Target: an IS200 family transposase from Pseudonocardiaceae.

Target sequence: MDESISDNRWYGVRYHESVGEDLYRVAGRILSDLKTDQHEGRMPKEAVLMVAIMDHHMIVQVHLQSDMVRENWGSETIRARVYTVMARYNWKGRRNRADVRYTTVCKVRTVRDRLDALTLGAIIG

Starting nanobody, numbered sequentially along the chain: QLQLVESGGGLVQAGGSMRLSCAASRNISYYIVGWHRQAPGKQRELVAKIEDEYTSYADSVKGRFTISRDNTKNTVYLQMNSLKVEDTAVYYCAALDAEDLDDYWGQGTQVTVSS

Predicted structure:
């Protein structure tokens, strides 16, 4: 392994376990890590977790069962955890912000958010 | 804006131990934090990093250095044991924000290992 890579890029702490894998396999690792977080109490245990790939976007959706769960945990706490897990297998160029393995998106939603979207006729892409 | 301040460096004899501290100006529990070093005439290299429960070490320091974190003090440590002359370097603390991928660096602390 070329040690000079660390000077040109920052690599996630578990990147080396995923070298050469396509993004669908990496998505599986991210989902598995998030489910472990649920089991161990670092994510809401009742949340529905979905990981998807769109082009080079790694997208995690966290569906919470109630506004009470959102308030108890805090959306920013949930988002921070998810982004940390998504960064685990990624890289980032130190001089080029577009040099990444994948871009990342986290969406946190509740039942109320889904009802509001249906009432307004909004389509989530 | 996140600020990082390293401390704990100095002069130590080979075989000795030293602990470096990286104090952060805010909560860094969701950052990926690492220690890098740059010896005279060499490129800067990653020594150790910590994210959540996961740690990673350069081969040259495995078994001798331990990275750890105290989130109540917003501080990350590097415990360096069995120091060698080749560990002589300026040691830098760095933290990476996982969401926007911006990184933050301390100014460094000198570690000098004498024979």
């Amino acid at each position: 392994m070329d040690e000079s890579i660390s000077d040109n890029r920052w690599y996630g702490v578990r990147y080396h376990e995923s070298v050469g894998e396509d993004l669908y396999r990496v998505a599986g690792r991210i989902l598995s890590d998030l489910k472990t977080d649920q089991h161990e109490g670092r994510m809401p245990k009742e949340a529905v977790l979905m990981v998807a790939i769109m082009d080079h976007h790694m997208i995690v959706q966290v569906h919470l069962q109630s506004d009470m769960v959102r308030e108890n945990w805090g959306s920013e706490t949930i988002r921070a955890r998810v982004y940390t897990v998504m960064a685990r297998y990624n890289w980032k160029g130190r001089r080029n912000r577009a040099d990444v393995r994948y871009t990342t998106v986290c969406k946190v939603r509740t039942v109320r958010d889904r009802l509001d979207a249906l009432t307004l006729g909004a389509i989530i892409g | 804006q996140l600020q990082l301040v390293e401390s704990g460096g100095g002069l130590v004899q080979a075989g000795g131990s030293m602990r470096l501290s990286c104090a952060a100006s805010r909560n860094i529990s969701y950052y990926i934090v690492g220690w890098h070093r740059q010896a005279p005439g060499k490129q800067r290299e990653l020594v150790a990093k910590i994210e959540d429960e996961y740690t990673s070490y350069a081969d040259s320091v495995k078994g001798r250095f331990t990275i750890s974190r105290d989130n109540t003090k917003n501080t990350v440590y590097l415990q360096m044991n069995s120091l060698k002359v080749e560990d002589t370097a300026v040691y830098y603390c760095a933290a990476l924000d996982a969401e926007d991928l911006d990184d933050y660096w301390g100014q460094g602390t000198q570690v000098t290992v004498s024979s």

All structures and effects on binding here are predictions from computer models, not measurements.

## Design 1

Q: The starting nanobody is the first reference, the best design so far. Its CDR2 residue Tyr54 lies against target Val13, Arg14 and Arg88 and hydrogen-bonds to Arg14. What does Tyr54Glu do?

A: It is expected to hurt. The model cannot place this variant reliably. Glutamate might seem suited to two arginines, but its charge probably cannot replace the ring's broad packing surface.

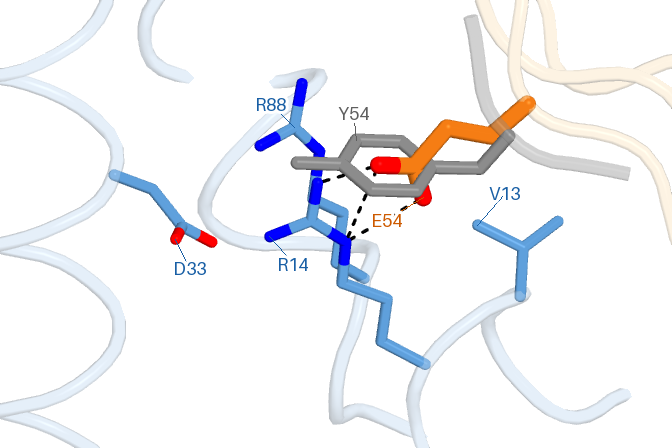
Tyr54Glu, with the old side chain gray, the new one orange, and target Val13, Arg14, Asp33 and Arg88 blue. The close-ups each come from a single predicted structure, whose polar contacts are dashed; the text goes by what most predictions agree on, which may be fewer bonds.

## Design 2

Q: What if Tyr54Gln replaces the same ring, beside target Val13, Arg14 and Arg88, with a neutral amide?

A: This is expected to hurt badly, and again no dependable pose emerges. Glutamine can form hydrogen bonds, so that ability alone seems insufficient here.

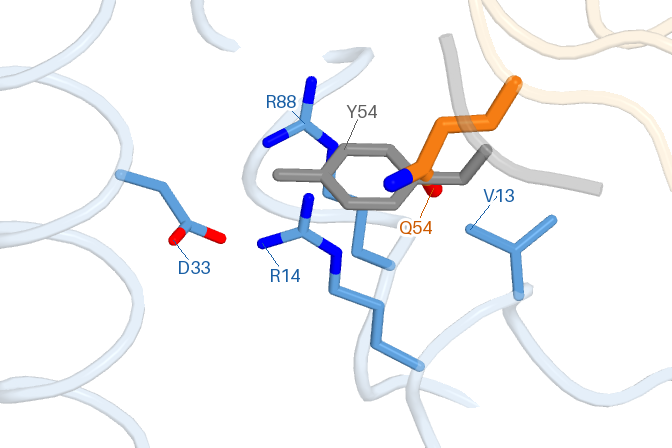
Tyr54Gln with target Val13, Arg14, Asp33 and Arg88.

## Design 3

Q: In the binder's CDR3, Asp102 forms a salt bridge with target Arg97. How does Asp102Ser fare?

A: Little change is expected, and the reference stays. Serine only grazes Arg97, while binder Asp103 gains a hydrogen bond to target Trp10. Either the salt bridge contributes little or the new bond may compensate.

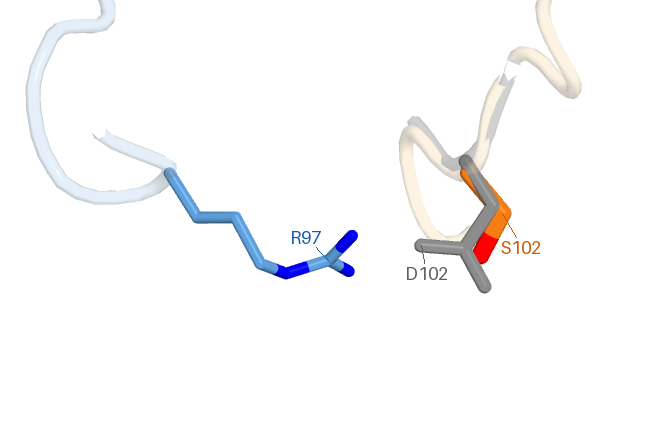
Asp102Ser with target Arg97.

## Design 4

Q: Binder Leu101 in CDR3 rests against target Lys92 and shares a backbone hydrogen bond with it. What follows from Leu101Asn?

A: The mutation is expected to hurt severely. With no trustworthy pose, the cause is uncertain, though a polar amide may sit poorly against the hydrocarbon part of the lysine.

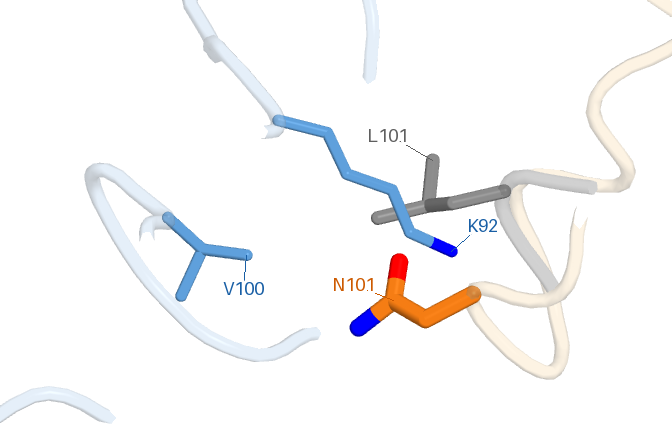
Leu101Asn with target Lys92 and Val100.

## Design 5

Q: In CDR3, Leu96 touches target Trp10 and Ala98 touches target Tyr83. What happens with Leu96Thr + Ala98Leu?

A: The pair is expected to make little difference and is not kept. The nanobody docks differently: Thr96 has no lasting contact, while Leu98 meets Trp10 and makes a backbone hydrogen bond with target Lys92. One leucine may be standing in for the other on the tryptophan.

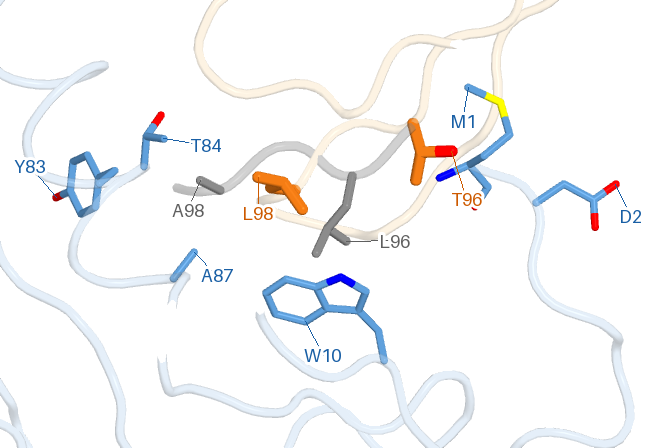
Leu96Thr + Ala98Leu with target residues including Trp10, Tyr83, Thr84 and Ala87.

## Design 6

Q: Ser56 in CDR2 makes no consistent contact with the target. What does Ser56Asn do?

A: It is expected to help, and this design becomes the reference. Asn56 lies against target Val13 and hydrogen-bonds to its backbone. The longer side chain probably spans a gap that serine could not.

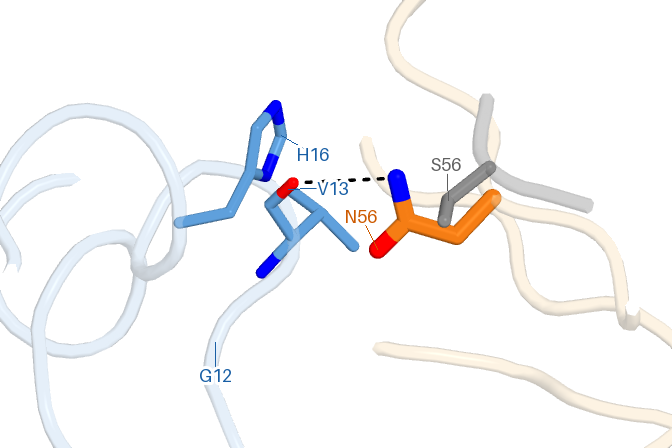
Ser56Asn with target Gly12, Val13 and His16.

## Design 7

Q: Binder Ala98 touches target Tyr83, and binder Leu101 holds target Lys92 through packing and a backbone hydrogen bond. How does Ala98Pro + Leu101Gly compare?

A: Together they are expected to help, and both join Asn56 in the reference. Pro98 covers target Tyr83 and Thr84, while Gly101 hardly reaches Lys92. Binder Ala94 gains contact with target Trp10, and Asn56 trades target Val13 for a hydrogen bond to His16. Proline may brace the loop while glycine lets it turn, but neither can be credited alone.

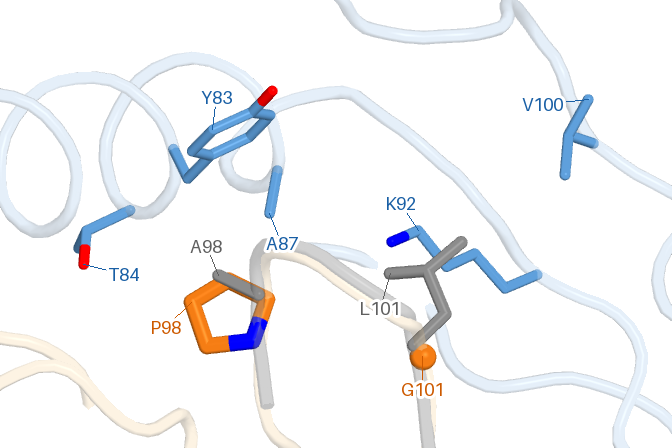
Ala98Pro + Leu101Gly with target Tyr83, Thr84, Ala87, Lys92 and Val100.

## Design 8

Q: Binder Pro98 now sits on Tyr83 and Thr84 of a target helix. What about Pro98Glu?

A: Glutamate is expected to hurt greatly. It touches target Tyr83 and Ala87, hydrogen-bonds to Asn90 and makes a backbone hydrogen bond with Lys92. Binder Arg44 and Leu46 also gain backbone bonds to target Ile5 and Glu3. These additions do not explain the result; losing proline's rigidity or partly burying a charge may outweigh them.

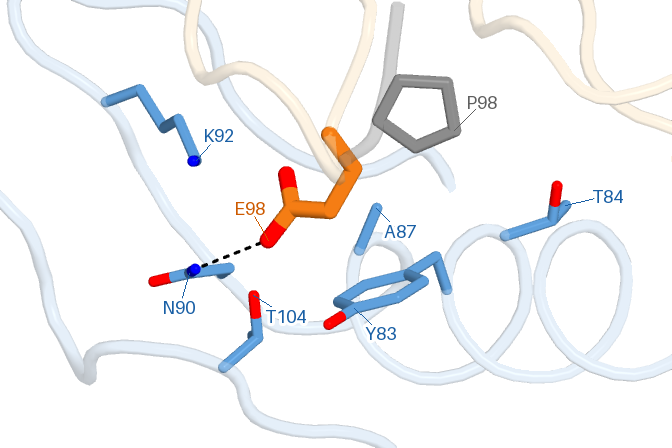
Pro98Glu with target residues including Tyr83, Thr84, Ala87, Asn90 and Lys92.

## Design 9

Q: Binder Tyr54 lies against target Val13, Arg14 and Arg88, hydrogen-bonding to Arg14, while binder Asn56 bonds to target His16. What comes of Tyr54Trp + Asn56Phe?

A: The combination is expected to hurt. Trp54 keeps all three packing partners and Phe56 leans on His16, but both hydrogen bonds disappear. Extra aromatic surface seems a poor exchange for them, though either mutation could be responsible.

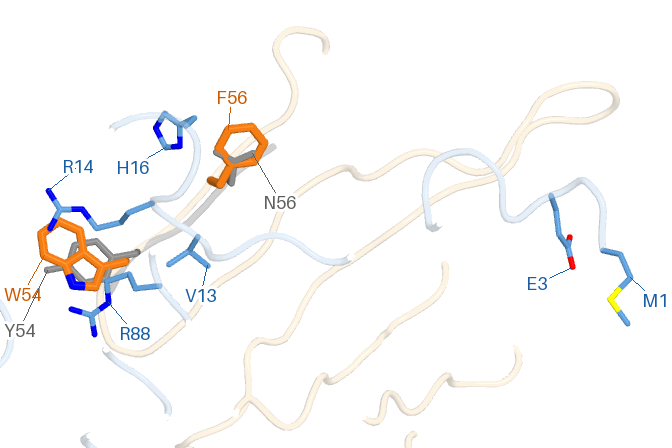
Tyr54Trp + Asn56Phe with target residues including Val13, Arg14, His16 and Arg88.

## Design 10

Q: Ala94, at the base of CDR3, touches target Trp10. What is the effect of Ala94Val?

A: It is expected to hurt. Valine still meets Trp10, and binder Asn56 regains its contacts with target Val13, so the contacts offer no clear cause. A branched side chain may crowd a space that fits a methyl group.

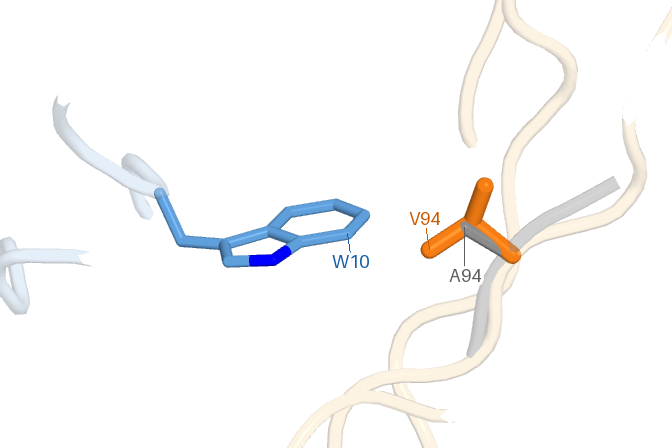
Ala94Val with target Trp10.

## Design 11

Q: Glu51 in CDR2 touches target Val13 and Thr84 and forms a salt bridge with Arg88. Glu99 in CDR3 pairs with target Arg79 and touches Tyr83. How does Glu51Gln + Glu99Lys fare?

A: The expected effect is about neutral, so the reference stands. Both positions keep their packing but lose their salt bridges, and Lys99 puts a positive charge near Arg79. Binder Asn56 returns to target Val13, but the contacts do not readily explain this tolerance.

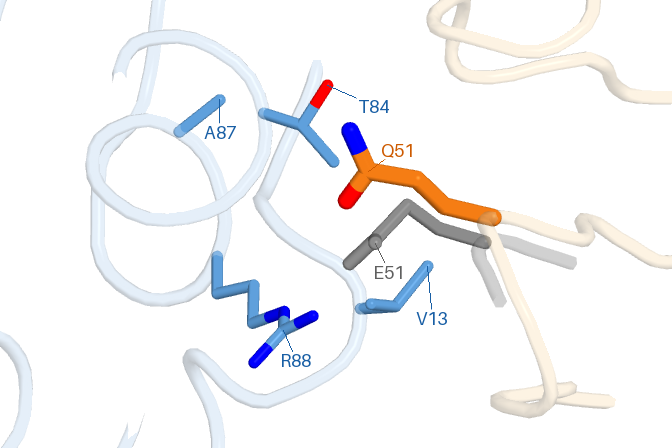
Glu51Gln with target Val13, Thr84, Ala87 and Arg88.

## Design 12

Q: What does Glu99Lys do alone, replacing the binder acid that meets target Arg79 and Tyr83?

A: By itself it is expected to hurt. Lysine keeps the Tyr83 contact but loses the salt bridge, the likely cost. Binder Asn56 returns to target Val13 here too, so the comparison with design 11 suggests that Glu51Gln offsets the penalty in some other way.

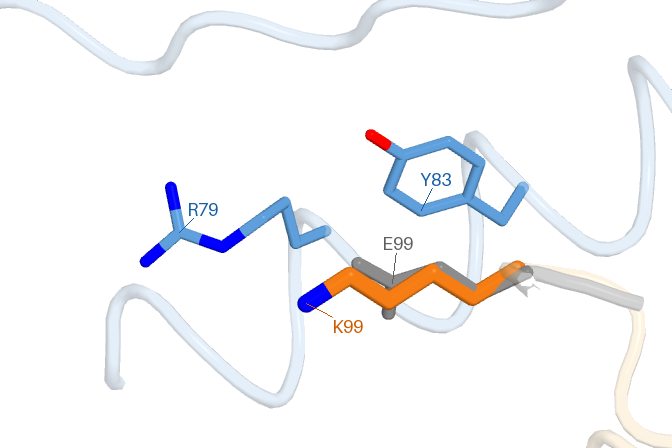
Glu99Lys with target Arg79 and Tyr83.

## Design 13

Q: Lys49 in CDR2 forms a salt bridge with target Glu3, hydrogen-bonds to the Tyr11 backbone and touches Val13. Asp100 in CDR3 has a backbone hydrogen bond with target Arg97. What happens with Lys49Arg + Asp100Tyr?

A: These mutations are expected to hurt. Arg49 keeps the Tyr11 bond and rests on Tyr11 and Val13, but loses Glu3. Tyr100 retains the backbone bond, while binder Arg44 comes near the similarly charged target Arg94. Poorer charge pairing is a plausible cause, though the two mutations cannot be separated.

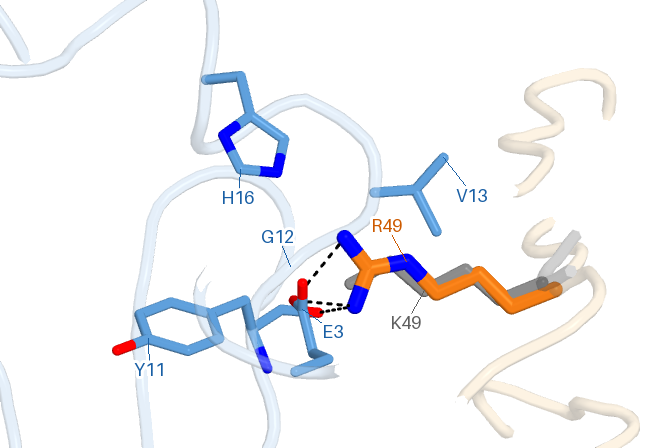
Lys49Arg with target Glu3, Tyr11, Gly12, Val13 and His16.

## Design 14

Q: Binder Glu99 meets target Arg79 and Tyr83. Binder Asp103, also in CDR3, pairs with target Arg94 and both touches and hydrogen-bonds to Trp10. What does Glu99Met + Asp103Tyr do?

A: It is expected to hurt substantially. Met99 lies against target Ala80 and Tyr83, and Tyr103 against Trp10 and Arg94. Both salt bridges and the hydrogen bond vanish, and binder Ala94 loses Trp10. Packing alone apparently cannot replace acids facing these arginines.

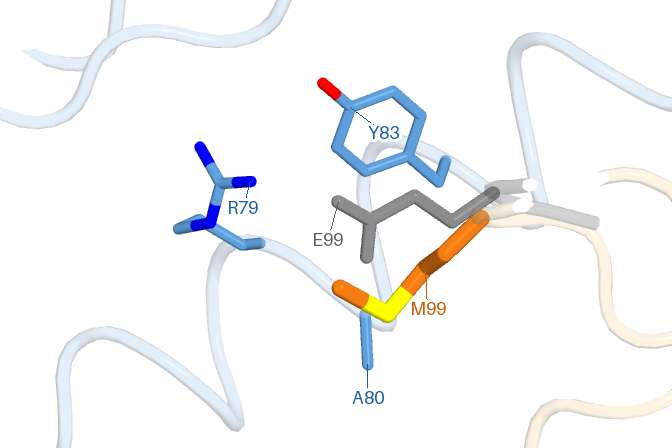
Glu99Met with target Arg79, Ala80 and Tyr83.

## Design 15

Q: Tyr30 in CDR1 rests on target Ala80 and Arg81, with a backbone hydrogen bond to Thr84. Binder Tyr54 contacts target Val13, Arg14 and Arg88. How does Tyr30Ser + Tyr54Phe compare?

A: This pair is expected to hurt badly, and the model finds no convincing placement. Serine removes a ring from the target helix, and phenylalanine lacks the hydroxyl that probably bonds to Arg14. Either loss, or both, could matter.

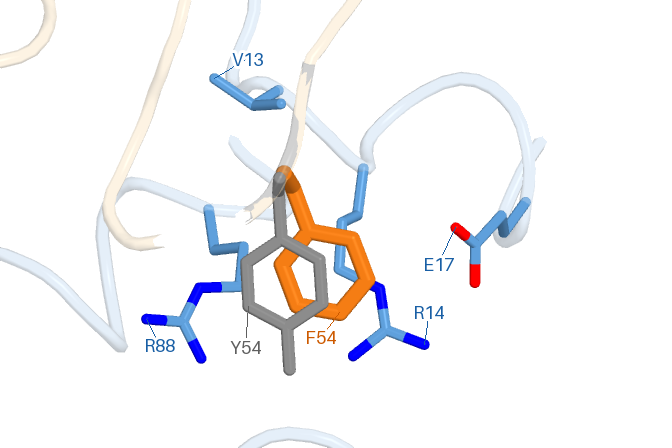
Tyr54Phe, laid onto the earlier design's pose, with target Val13, Arg14, Glu17 and Arg88.

## Design 16

Q: Thr55 in CDR2 only brushes target Val13. What follows from Thr55Ile?

A: Isoleucine is expected to hurt severely, and the pose becomes uncertain. So slight a contact does not explain this. Threonine's hydroxyl may support the shape of the loop carrying Tyr54 and Asn56.

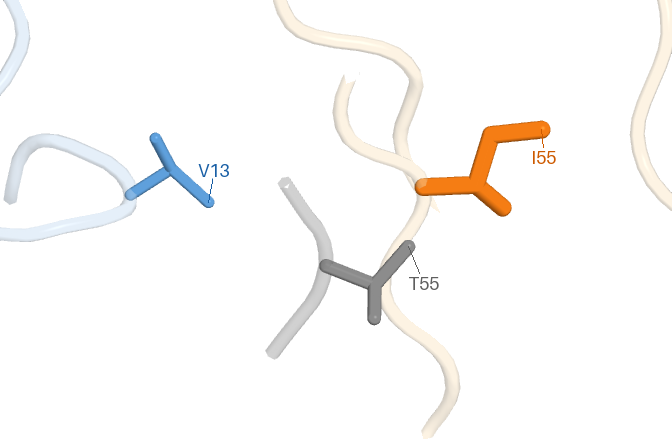
Thr55Ile with target Val13.

## Design 17

Q: Ile32 in CDR1 sits against target Trp10. What does Ile32Val, one carbon smaller, do?

A: The trim is expected to hurt greatly. No reliable pose shows why, but isoleucine's full reach may be needed for a snug fit against the tryptophan.

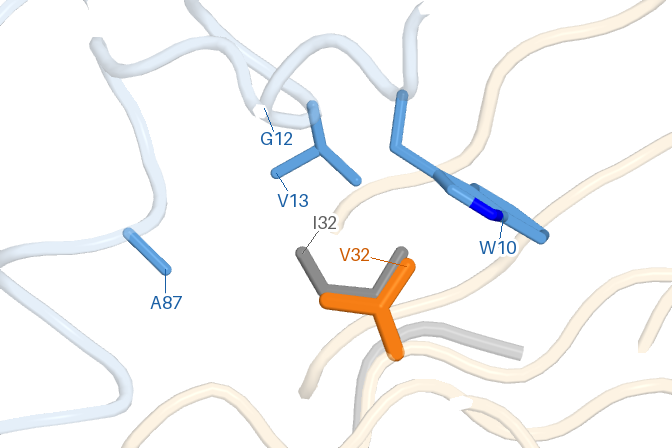
Ile32Val with target Trp10, Gly12, Val13 and Ala87.

## Design 18

Q: In CDR3, Asp97 has no persistent target contact, while Asp102 pairs with target Arg97. What about Asp97Glu + Asp102Gln?

A: Together they are expected to hurt a great deal. The pose shifts, and neither new residue holds a target contact. Since design 3 tolerated losing the same salt bridge, a change in loop shape is a likelier cause than that loss alone.

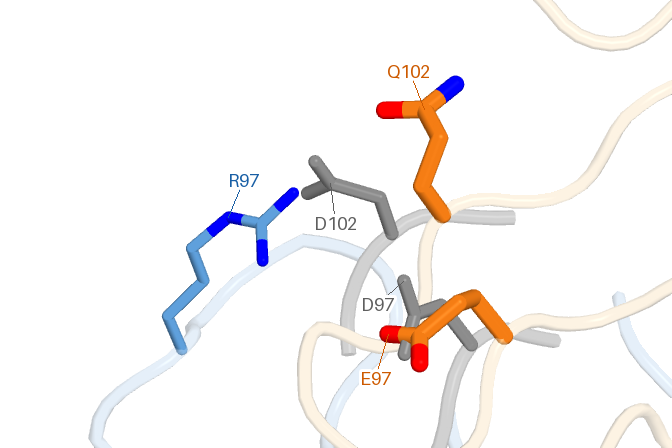
Asp97Glu + Asp102Gln with target Arg97.

## What the target wants

The best of the series is design 7, carrying Ser56Asn + Ala98Pro + Leu101Gly. Its predicted binding is far better than the starting nanobody's, and its interface is modelled with moderate confidence.

Its sequence: QLQLVESGGGLVQAGGSMRLSCAASRNISYYIVGWHRQAPGKQRELVAKIEDEYTNYADSVKGRFTISRDNTKNTVYLQMNSLKVEDTAVYYCAALDPEDGDDYWGQGTQVTVSS

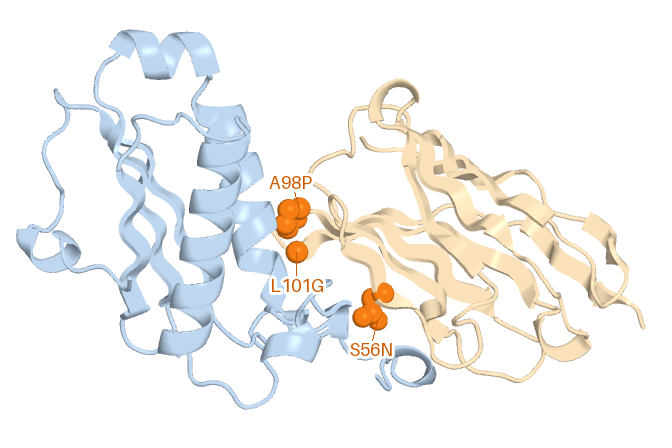
The whole final complex, with the target pale blue, the binder pale orange and side chains that differ from the start as orange spheres.

The predictions favor closely fitted nonpolar side chains around target Trp10, supplied by binder Ile32, Ala94 and Leu96. Along the target helix, they favor keeping binder Tyr30 and having Pro98, paired with Gly101 further along the loop. Around target Val13, they favor Tyr54, with both ring and hydroxyl, and the hydrogen-bonding side chains of Asn56 and Lys49, the latter also pairing with target Glu3.

The target's arginines are generally best met by binder acids: Asp52 at Arg81 and Arg88, Glu99 at Arg79, and Asp103 at Arg94. Asp52 is never varied, however, and Tyr30, Lys49 and Asp103 change only alongside other mutations. The charges at binder positions 51 and 102 appear more negotiable.

The predictions argue against replacing the binder's ring at 54 with a flexible polar chain, shrinking Ile32, enlarging Ala94, or introducing isoleucine at 55, glutamate at 98 or asparagine at 101. Overall they favor close fit and, probably, a well-shaped loop over simply adding contacts.